Researcher: The target is a Streptococcus glyoxalase, with this sequence: MTNRGLGSINATLLVTDIEKSRFFYESLLKLKVQYEFYDGRLICYSWGNSDEIILRISQVEEEELASLPKPLGTGVEFILNVGRGYQYAPGSFEKHGYPFIWDGCLVAYDPDGYKWMLAG

The starting design is a 76-residue minibinder: QRIYSITVDFNPDSWDSPDLTIRFHFNAGGYPVVIEISTYRTDDYVTVYIDIRIRDADGNIIFRRRFEFVFERERQ

Predicted starting complex, target first:
């Protein structure tokens, strides 16, 4: 494969409330917004100084919402290896009173039940 | 039942992204399935692993495959 525009793994997740999800990813996990599309219904995220997209979140359409099993995050887990800085990840969660577990790494769930682990 | 996508990029433009692991688990016909997709970055390479495990009802692994795709780091 020699496609210049491809080079990492990432995920696009459906979310039920884009504003709640943005808080989790931007304020708690500290991901950086690279792009916003469709009046903010699709957000593309990177980490640190990288412009590589590692996560996209997409607001589920109202027509589809009632037919989807909830919580949407059931059955998938994400581990982000952020290096030594991972030890400071609880700070933002503690500051905002957002639930998390420390089990050798930070473990937290986004508003739709997508499980995230930040490790080093 | 749920709609999401996982994209594997084979030629990263940036080297300073953290390694990511996505572990997907579900039941297929009563068999627990785990698919794990991860990256591992070194100075010269990024490796993408895809690991698939299927278990029976007693927890025994009845199928396991691991794929490895190695990409050389581009330098400016």
């Amino acid at each position: 494969m020699t496609n210049r525009g491809l080079g990492s793994i990432n995920a696009t997740l459906l979310v039920t409330d884009i504003e709640k999800s943005r808080f989790f990813y931007e304020s708690l996990l500290k991901l950086k917004v690279q792009y916003e599309f469709y009046d903010g219904r699709l957000i593309c995220y990177s980490w640190g100084n990288s412009d590589e997209i590692i996560l996209r979140i997409s607001q589920v359409e109202e027509e589809e919402l009632a037919s989807l099993p909830k919580p949407l995050g059931t059955g998938v887990e994400f581990i982000l290896n952020v290096g030594r800085g991972y030890q400071y990840a609880p700070g933002s969660f503690e500051k905002h009173g957002y639930p998390f577990i420390w089990d050798g790494c930070l473990v937290a769930y986004d508003p739709d039940g997508y499980k995230w682990m930040l490790a080093g | 039942q749920r709609i999401y996508s996982i994209t594997v990029d084979f030629n990263p433009d940036s080297w300073d992204s953290p390694d990511l692991t996505i572990r997907f688990h579900f039941n297929a016909g009563g068999y627990p399935v785990v698919i794990e997709i991860s990256t591992y970055r070194t100075d010269d390479y990024v490796t993408v692993y895809i690991d698939i495990r299927i278990r029976d009802a007693d927890g025994n692994i009845i199928f396991r495959r691991r794929f490895e795709f190695v990409f050389e780091r581009e330098r400016q």

How does it sit?

Modeller: No binder here has been made or tested; all structures and binding effects are predictions. The binder's first strand pairs with the target backbone from Leu6 to Thr12, and its second from Gly75 to Asn81. Binder Val8, Leu20, Ile22, Ile37 and Thr39 gather around target Ile9. This design is our first template, the best so far against which each variant is compared.

Researcher: What does proline in place of Ile3 do to complex formation?

Modeller: It is predicted to favour it, so this becomes the template. In the binder's opening loop, isoleucine only grazes target Leu14. Proline nestles against target Leu14, Leu68, Pro69 and Leu72, and its backbone hydrogen-bonds to Leu14 and Tyr114. Its rigid ring probably settles the loop into this hydrophobic patch.

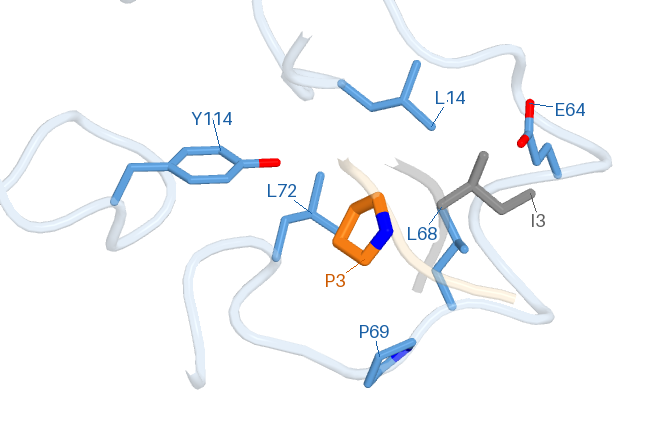
Proline (orange) in place of Ile3 (gray), with target residues including Leu14, Leu68, Pro69 and Leu72 in blue. Only one of the repeated predictions is pictured each time, with dashes for its possible hydrogen bonds; the text goes by what most predictions agree on, which may be fewer bonds.

Researcher: Is glutamate in place of Asp13 stronger, weaker or no different?

Modeller: No different, by prediction. This loop aspartate hardly reaches target Glu52, and glutamate lies near the similarly negative target Asp51. Neither finds a useful partner.

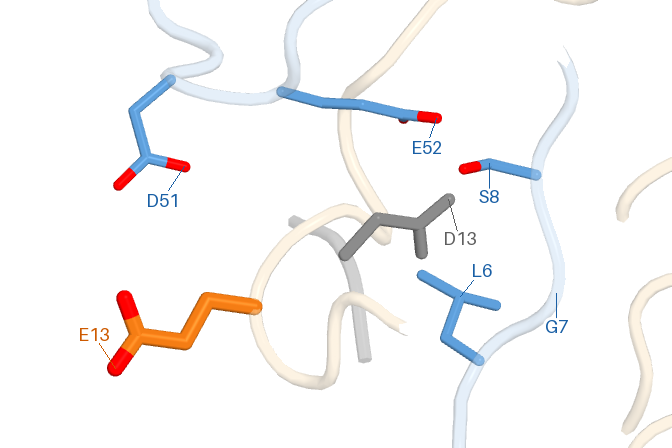
Glutamate in place of Asp13, with target Asp51 and Glu52.

Researcher: Does asparagine in place of Glu72 push affinity up or down?

Modeller: Neither, in the model. Glutamate on the fifth strand rests against target Thr2, while asparagine has no lasting contact, suggesting that this one is dispensable.

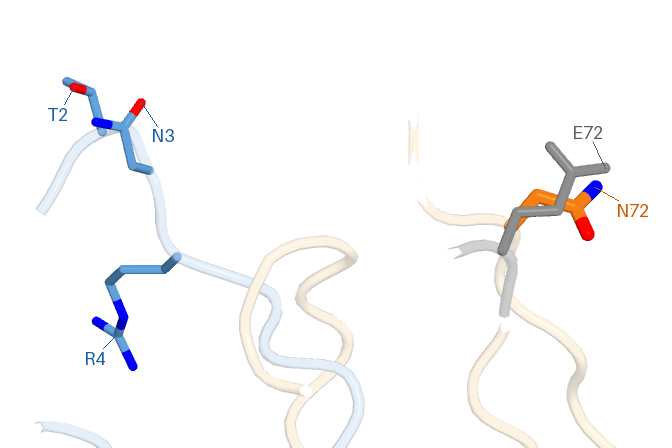
Asparagine in place of Glu72, with target Thr2, Asn3 and Arg4.

Researcher: Does aspartate in place of Ser17 improve or spoil binding?

Modeller: It is expected to spoil it. The loop serine hydrogen-bonds to target Glu52. Aspartate puts a negative charge there instead, and binder Arg41 loses its salt bridge to that glutamate. Repulsion is a likely cause.

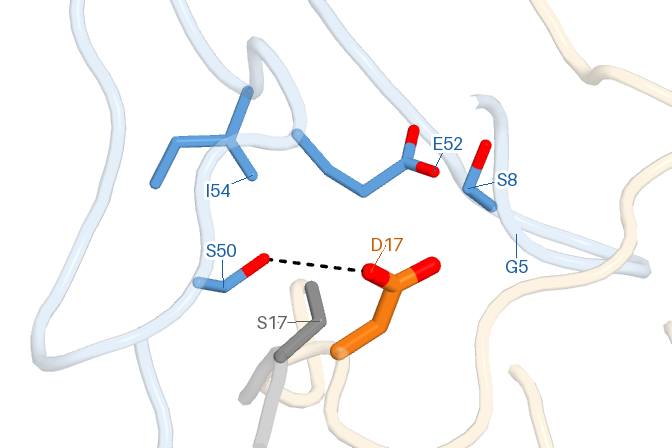
Aspartate in place of Ser17, with target Ser50 and Glu52.

Researcher: With asparagine in place of Val46, does the variant retain less affinity?

Modeller: Yes, less is predicted. Valine on the fourth strand lies against target Gly7, whereas asparagine holds no steady contact. Despite new contacts elsewhere, binder Val8 leaves target Ile9 and the binder's Arg41 salt bridge goes. A polar group here may unsettle the wider fit.

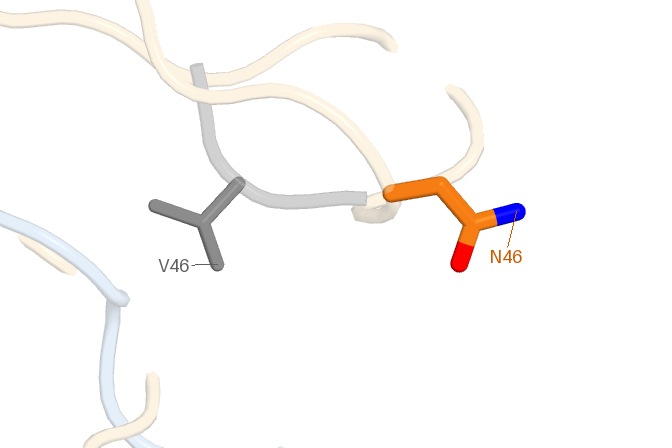
Asparagine in place of Val46, with the old binder laid onto the new pose.

Researcher: What is the expected outcome of leucine in place of Ile6?

Modeller: Likely comparable to the template. The first-strand isoleucine touches target Ala11, while leucine only skims target Asn10. Binder Pro3 also loses target Leu68, and binder Asn11 a backbone hydrogen bond, apparently at little cost.

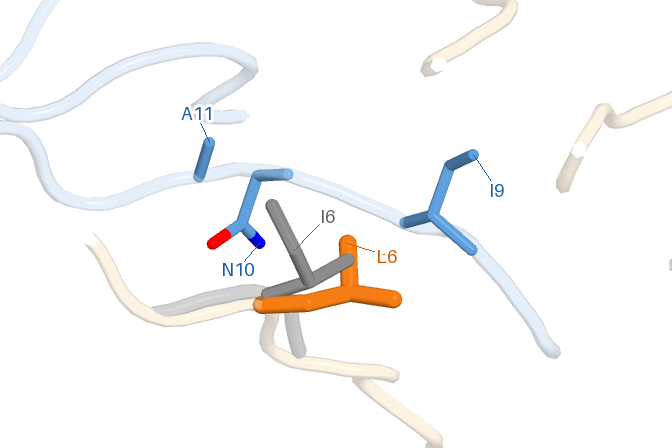
Leucine in place of Ile6, with target Ile9, Asn10 and Ala11.

Researcher: How does tryptophan in place of Pro3 affect complex formation?

Modeller: It is predicted to disfavour it. Proline's packing and hydrogen bonds give way to a glancing contact with target Leu14, and binder Tyr4 loses target Leu13 and Tyr114. Tryptophan is probably too bulky for this patch.

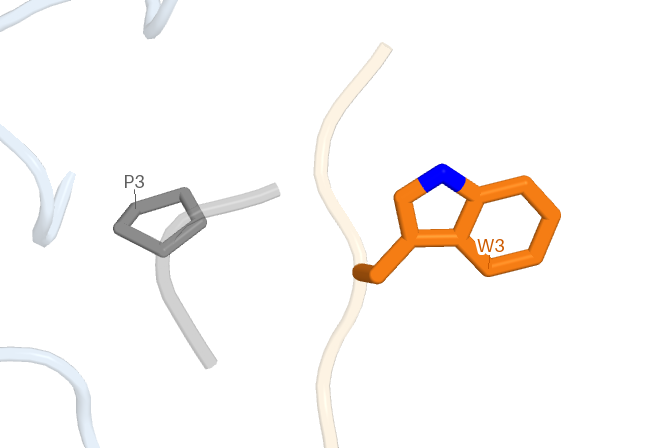
Tryptophan in place of Pro3, with the old binder laid onto the new pose.

Researcher: Take isoleucine in place of Pro3, phenylalanine in place of Tyr4 and glutamate in place of Asp9 together. Stronger, weaker or unchanged?

Modeller: A weaker binder is predicted. Isoleucine keeps the backbone hydrogen bonds but packs only against target Leu72. On the first strand, phenylalanine loses target Tyr114, while glutamate gains hydrogen bonds to target Ser8 and Asn10 and a salt bridge to Arg56. Losing proline may outweigh those gains, though this variant cannot separate the effects.

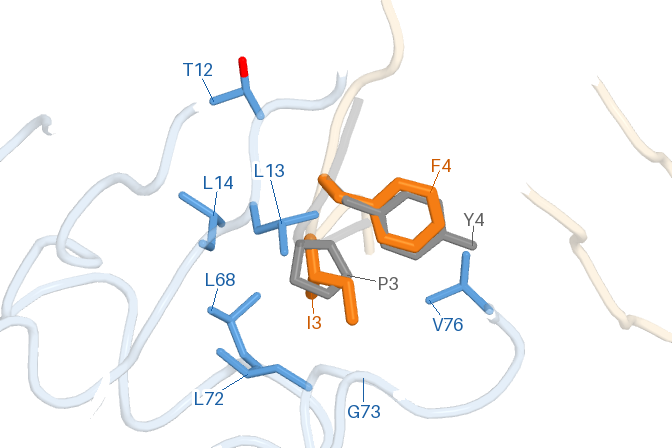
Isoleucine in place of Pro3 and phenylalanine in place of Tyr4, with target Leu13, Leu14, Leu72 and Val76.

Researcher: Which way does histidine in place of Arg23 move affinity?

Modeller: Neither way, as modelled. Histidine gives up arginine's salt bridge and packing with target Glu77 but keeps the backbone hydrogen bond. Pairing of the second strand may matter more here than charge.

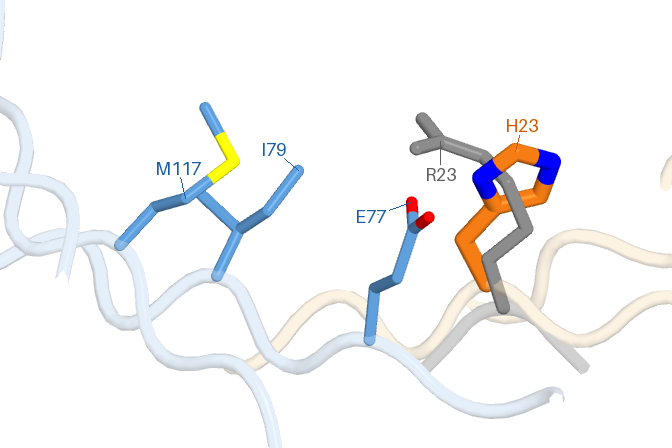
Histidine in place of Arg23, with target Glu77 and Ile79.

Researcher: Does glutamine in place of Arg73 help or harm binding?

Modeller: It is predicted to harm it. Both residues touch target Leu6 from the binder's closing loop, but binder Phe71 loses its hold on target Leu6 and Gly7, so the cost may be indirect.

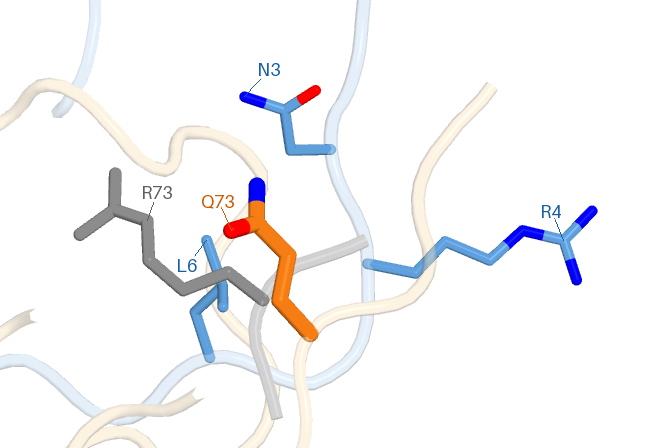
Glutamine in place of Arg73, with target Asn3, Arg4 and Leu6.

Researcher: Does glutamine in place of Glu72 leave less affinity than the template has?

Modeller: No, about the same is expected. Like asparagine, it lets go of target Thr2 without evident penalty.

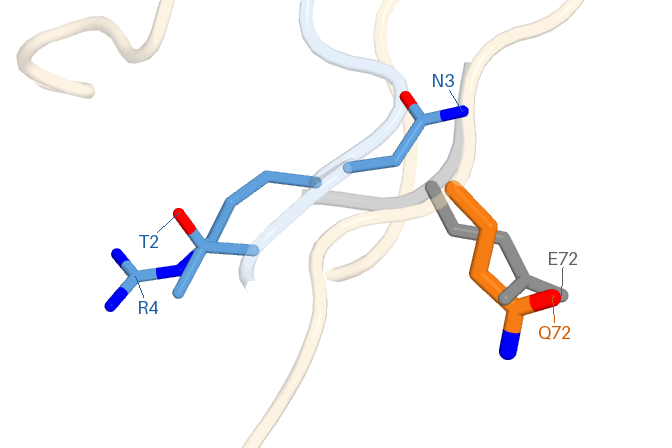
Glutamine in place of Glu72, with target Thr2, Asn3 and Arg4.

Researcher: What should I expect from tyrosine in place of Phe10?

Modeller: Comparable predicted binding. The first-strand phenylalanine brushes target Gly5 to Gly7. Tyrosine sits closer against Gly5 and Leu6, and binder Ser14 gains a hydrogen bond to target Glu52, without clear benefit. The template still carries only the Pro3 change.

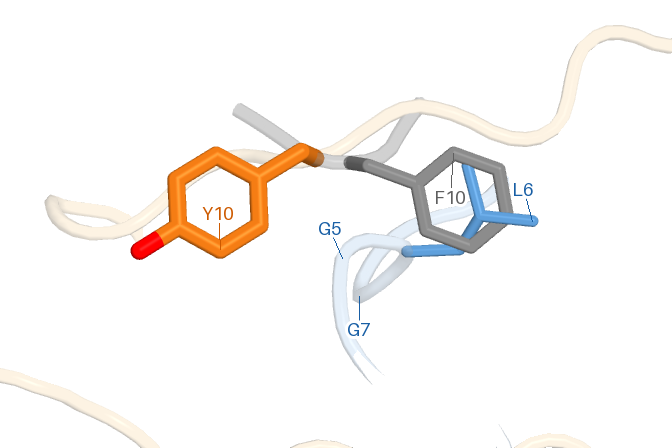
Tyrosine in place of Phe10, with target Gly5, Leu6 and Gly7.

Researcher: What is the prediction for complex formation with glutamate in place of Phe24?

Modeller: It is predicted to be favoured, and the change is kept. Phenylalanine on the second strand leans on target Val76. Glutamate scarcely meets target Gly75 and Val76, and binder Ile6 loses target Ala11. The contacts do not explain the gain.

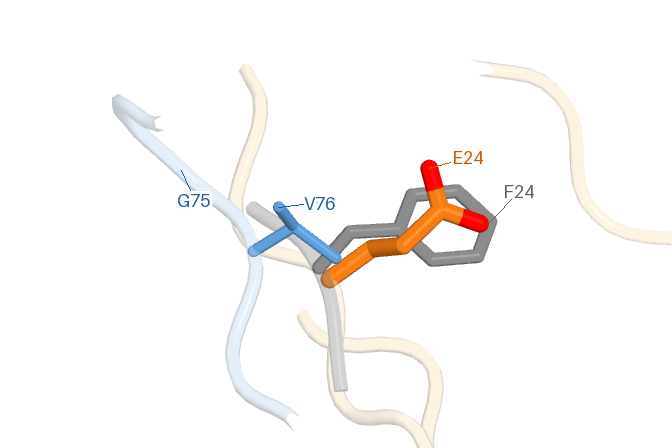
Glutamate in place of Phe24, with target Gly75 and Val76.

Researcher: How would you class phenylalanine in place of Tyr4 alone: stronger, weaker or unchanged?

Modeller: Stronger, by prediction, and it joins the template. Both rings contact target Leu13, Val76 and Tyr114, so the contacts show no cause. This largely hydrophobic patch may prefer a ring without a hydroxyl. A change from a losing combination can evidently help in another setting.

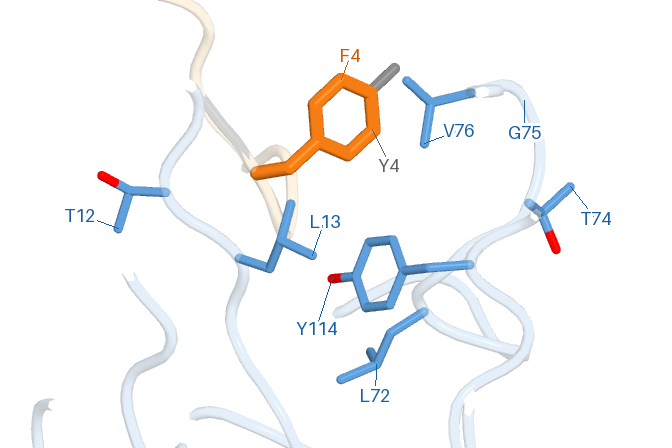
Phenylalanine in place of Tyr4, with target Leu13, Val76 and Tyr114.

Researcher: Does affinity go up or down with valine in place of Pro18, phenylalanine in place of Ile37 and methionine in place of Phe71?

Modeller: Far down, in the prediction, with no reliable placement of the binder. In the template, the loop proline meets target Trp47, Ile54 and Leu80, the third-strand isoleucine meets Ile9, and the fifth-strand phenylalanine meets Asn3 and Gly7. A loosened loop or crowding is plausible, but no single change can be blamed.

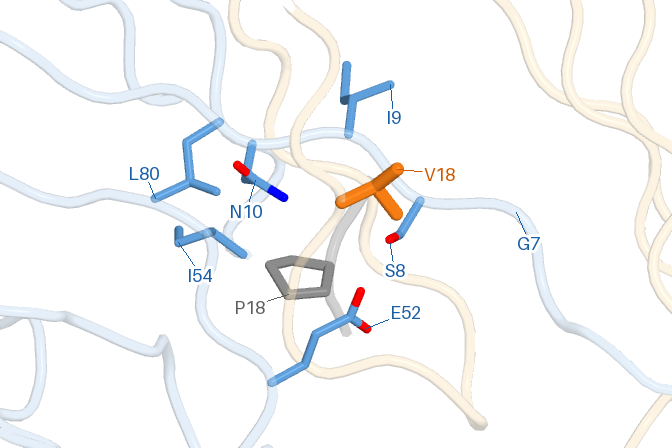
Valine in place of Pro18, laid onto the template's pose, with target Ile54 and Leu80.

Researcher: Does valine in place of Asp19 tend to improve binding or spoil it?

Modeller: It is predicted to spoil it badly. Aspartate begins the second strand, pairing its backbone with target Asn81, whereas the variant has no dependable bound arrangement. Valine could make the same backbone bond, so that contact alone does not explain the loss.

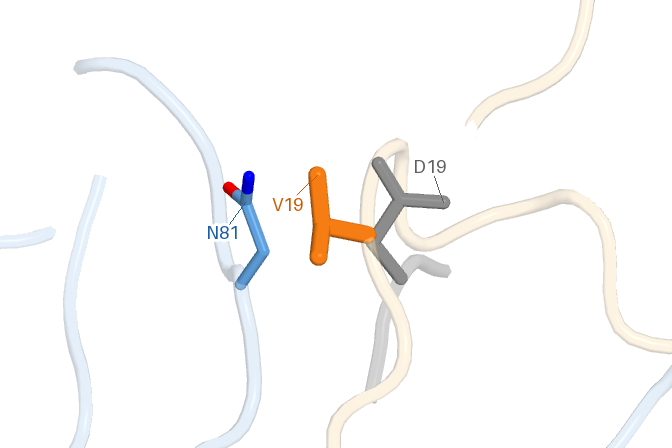
Valine in place of Asp19, laid onto the template's pose, with target Asn81.

Researcher: Is less affinity retained with tyrosine in place of Ile22?

Modeller: Yes, far less is predicted, and the binder's position becomes uncertain. This second-strand isoleucine fits against target Ile9 and Phe78. A larger ring with a polar tip probably cannot fit that hydrophobic cluster.

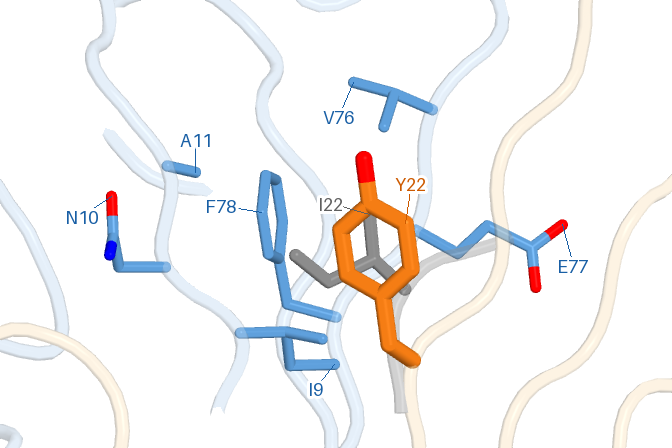
Tyrosine in place of Ile22, laid onto the template's pose, with target Ile9 and Phe78.

Researcher: How does glutamine in place of Asn11 compare with the template?

Modeller: Binding is expected to be impaired. In this template, the first-strand asparagine only grazes target Gly5 and Leu6. Glutamine does much the same, also brushing Gly7, so the contacts leave the drop unexplained.

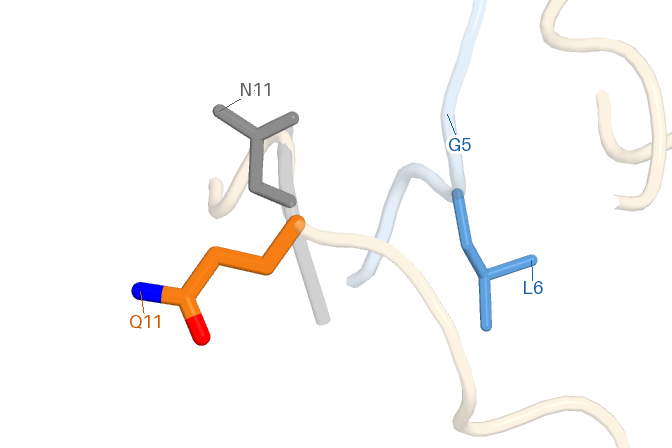
Glutamine in place of Asn11, with target Gly5 and Leu6.

Researcher: What happens to complex formation with glutamate in place of Asp9, aspartate in place of Phe10 and glutamine in place of Asn11?

Modeller: It is predicted to be favoured, and all three are kept. Glutamate retains the backbone pairing with target Ser8, adding a hydrogen bond to Asn10 and a salt bridge to Arg56, probably through its longer reach. Aspartate rests on target Gly5, which phenylalanine only brushes. Glutamine now hydrogen-bonds to target Leu6, Ser8 and Ile53, and binder Arg41 regains its salt bridge to target Glu52. Since glutamine alone does worse, the changes may depend on one another.

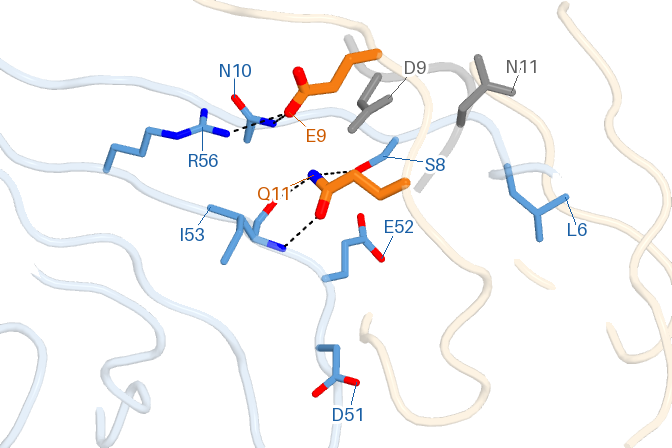
Glutamine in place of Asn11 and glutamate in place of Asp9, with target Ser8, Asn10, Ile53 and Arg56 and the old binder laid onto the new pose.

Researcher: Which design is best overall?

Modeller: That variant, which carries Pro3, Phe4, Glu9, Asp10, Gln11 and Glu24. It is predicted to bind far better than the start, with a confidently modelled interface. Its sequence is: QRPFSITVEDQPDSWDSPDLTIREHFNAGGYPVVIEISTYRTDDYVTVYIDIRIRDADGNIIFRRRFEFVFERERQ

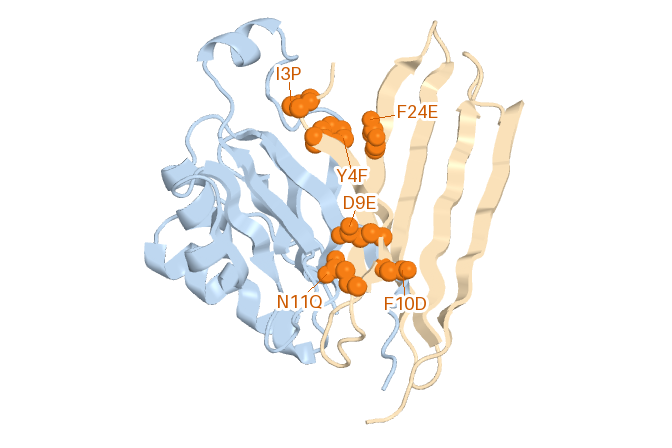
The final complex, with the target pale blue, the binder pale orange and side chains that differ from the start as orange spheres.

Researcher: What does this target want from a binder?

Modeller: The predictions favour two strands paired with the target backbone, with aliphatic side chains, notably binder Ile22, around target Ile9. They favour proline at binder position 3 and phenylalanine at 4 against the leucine-rich patch. Binder Glu9, Asp10 and Gln11 work as a set, reaching polar partners including target Arg56, and Glu24 is preferred for unclear reasons.

On the binder, they also favour keeping the neutral hydrogen-bonding Ser17, the nonpolar Val46, and Asp19 and Arg73, while positions 6, 13, 23 and 72 tolerate the replacements tried. They argue against bulky aromatics at 3 or 22, negative charge at 17, glutamine at 11 on its own, and the combined change at 18, 37 and 71.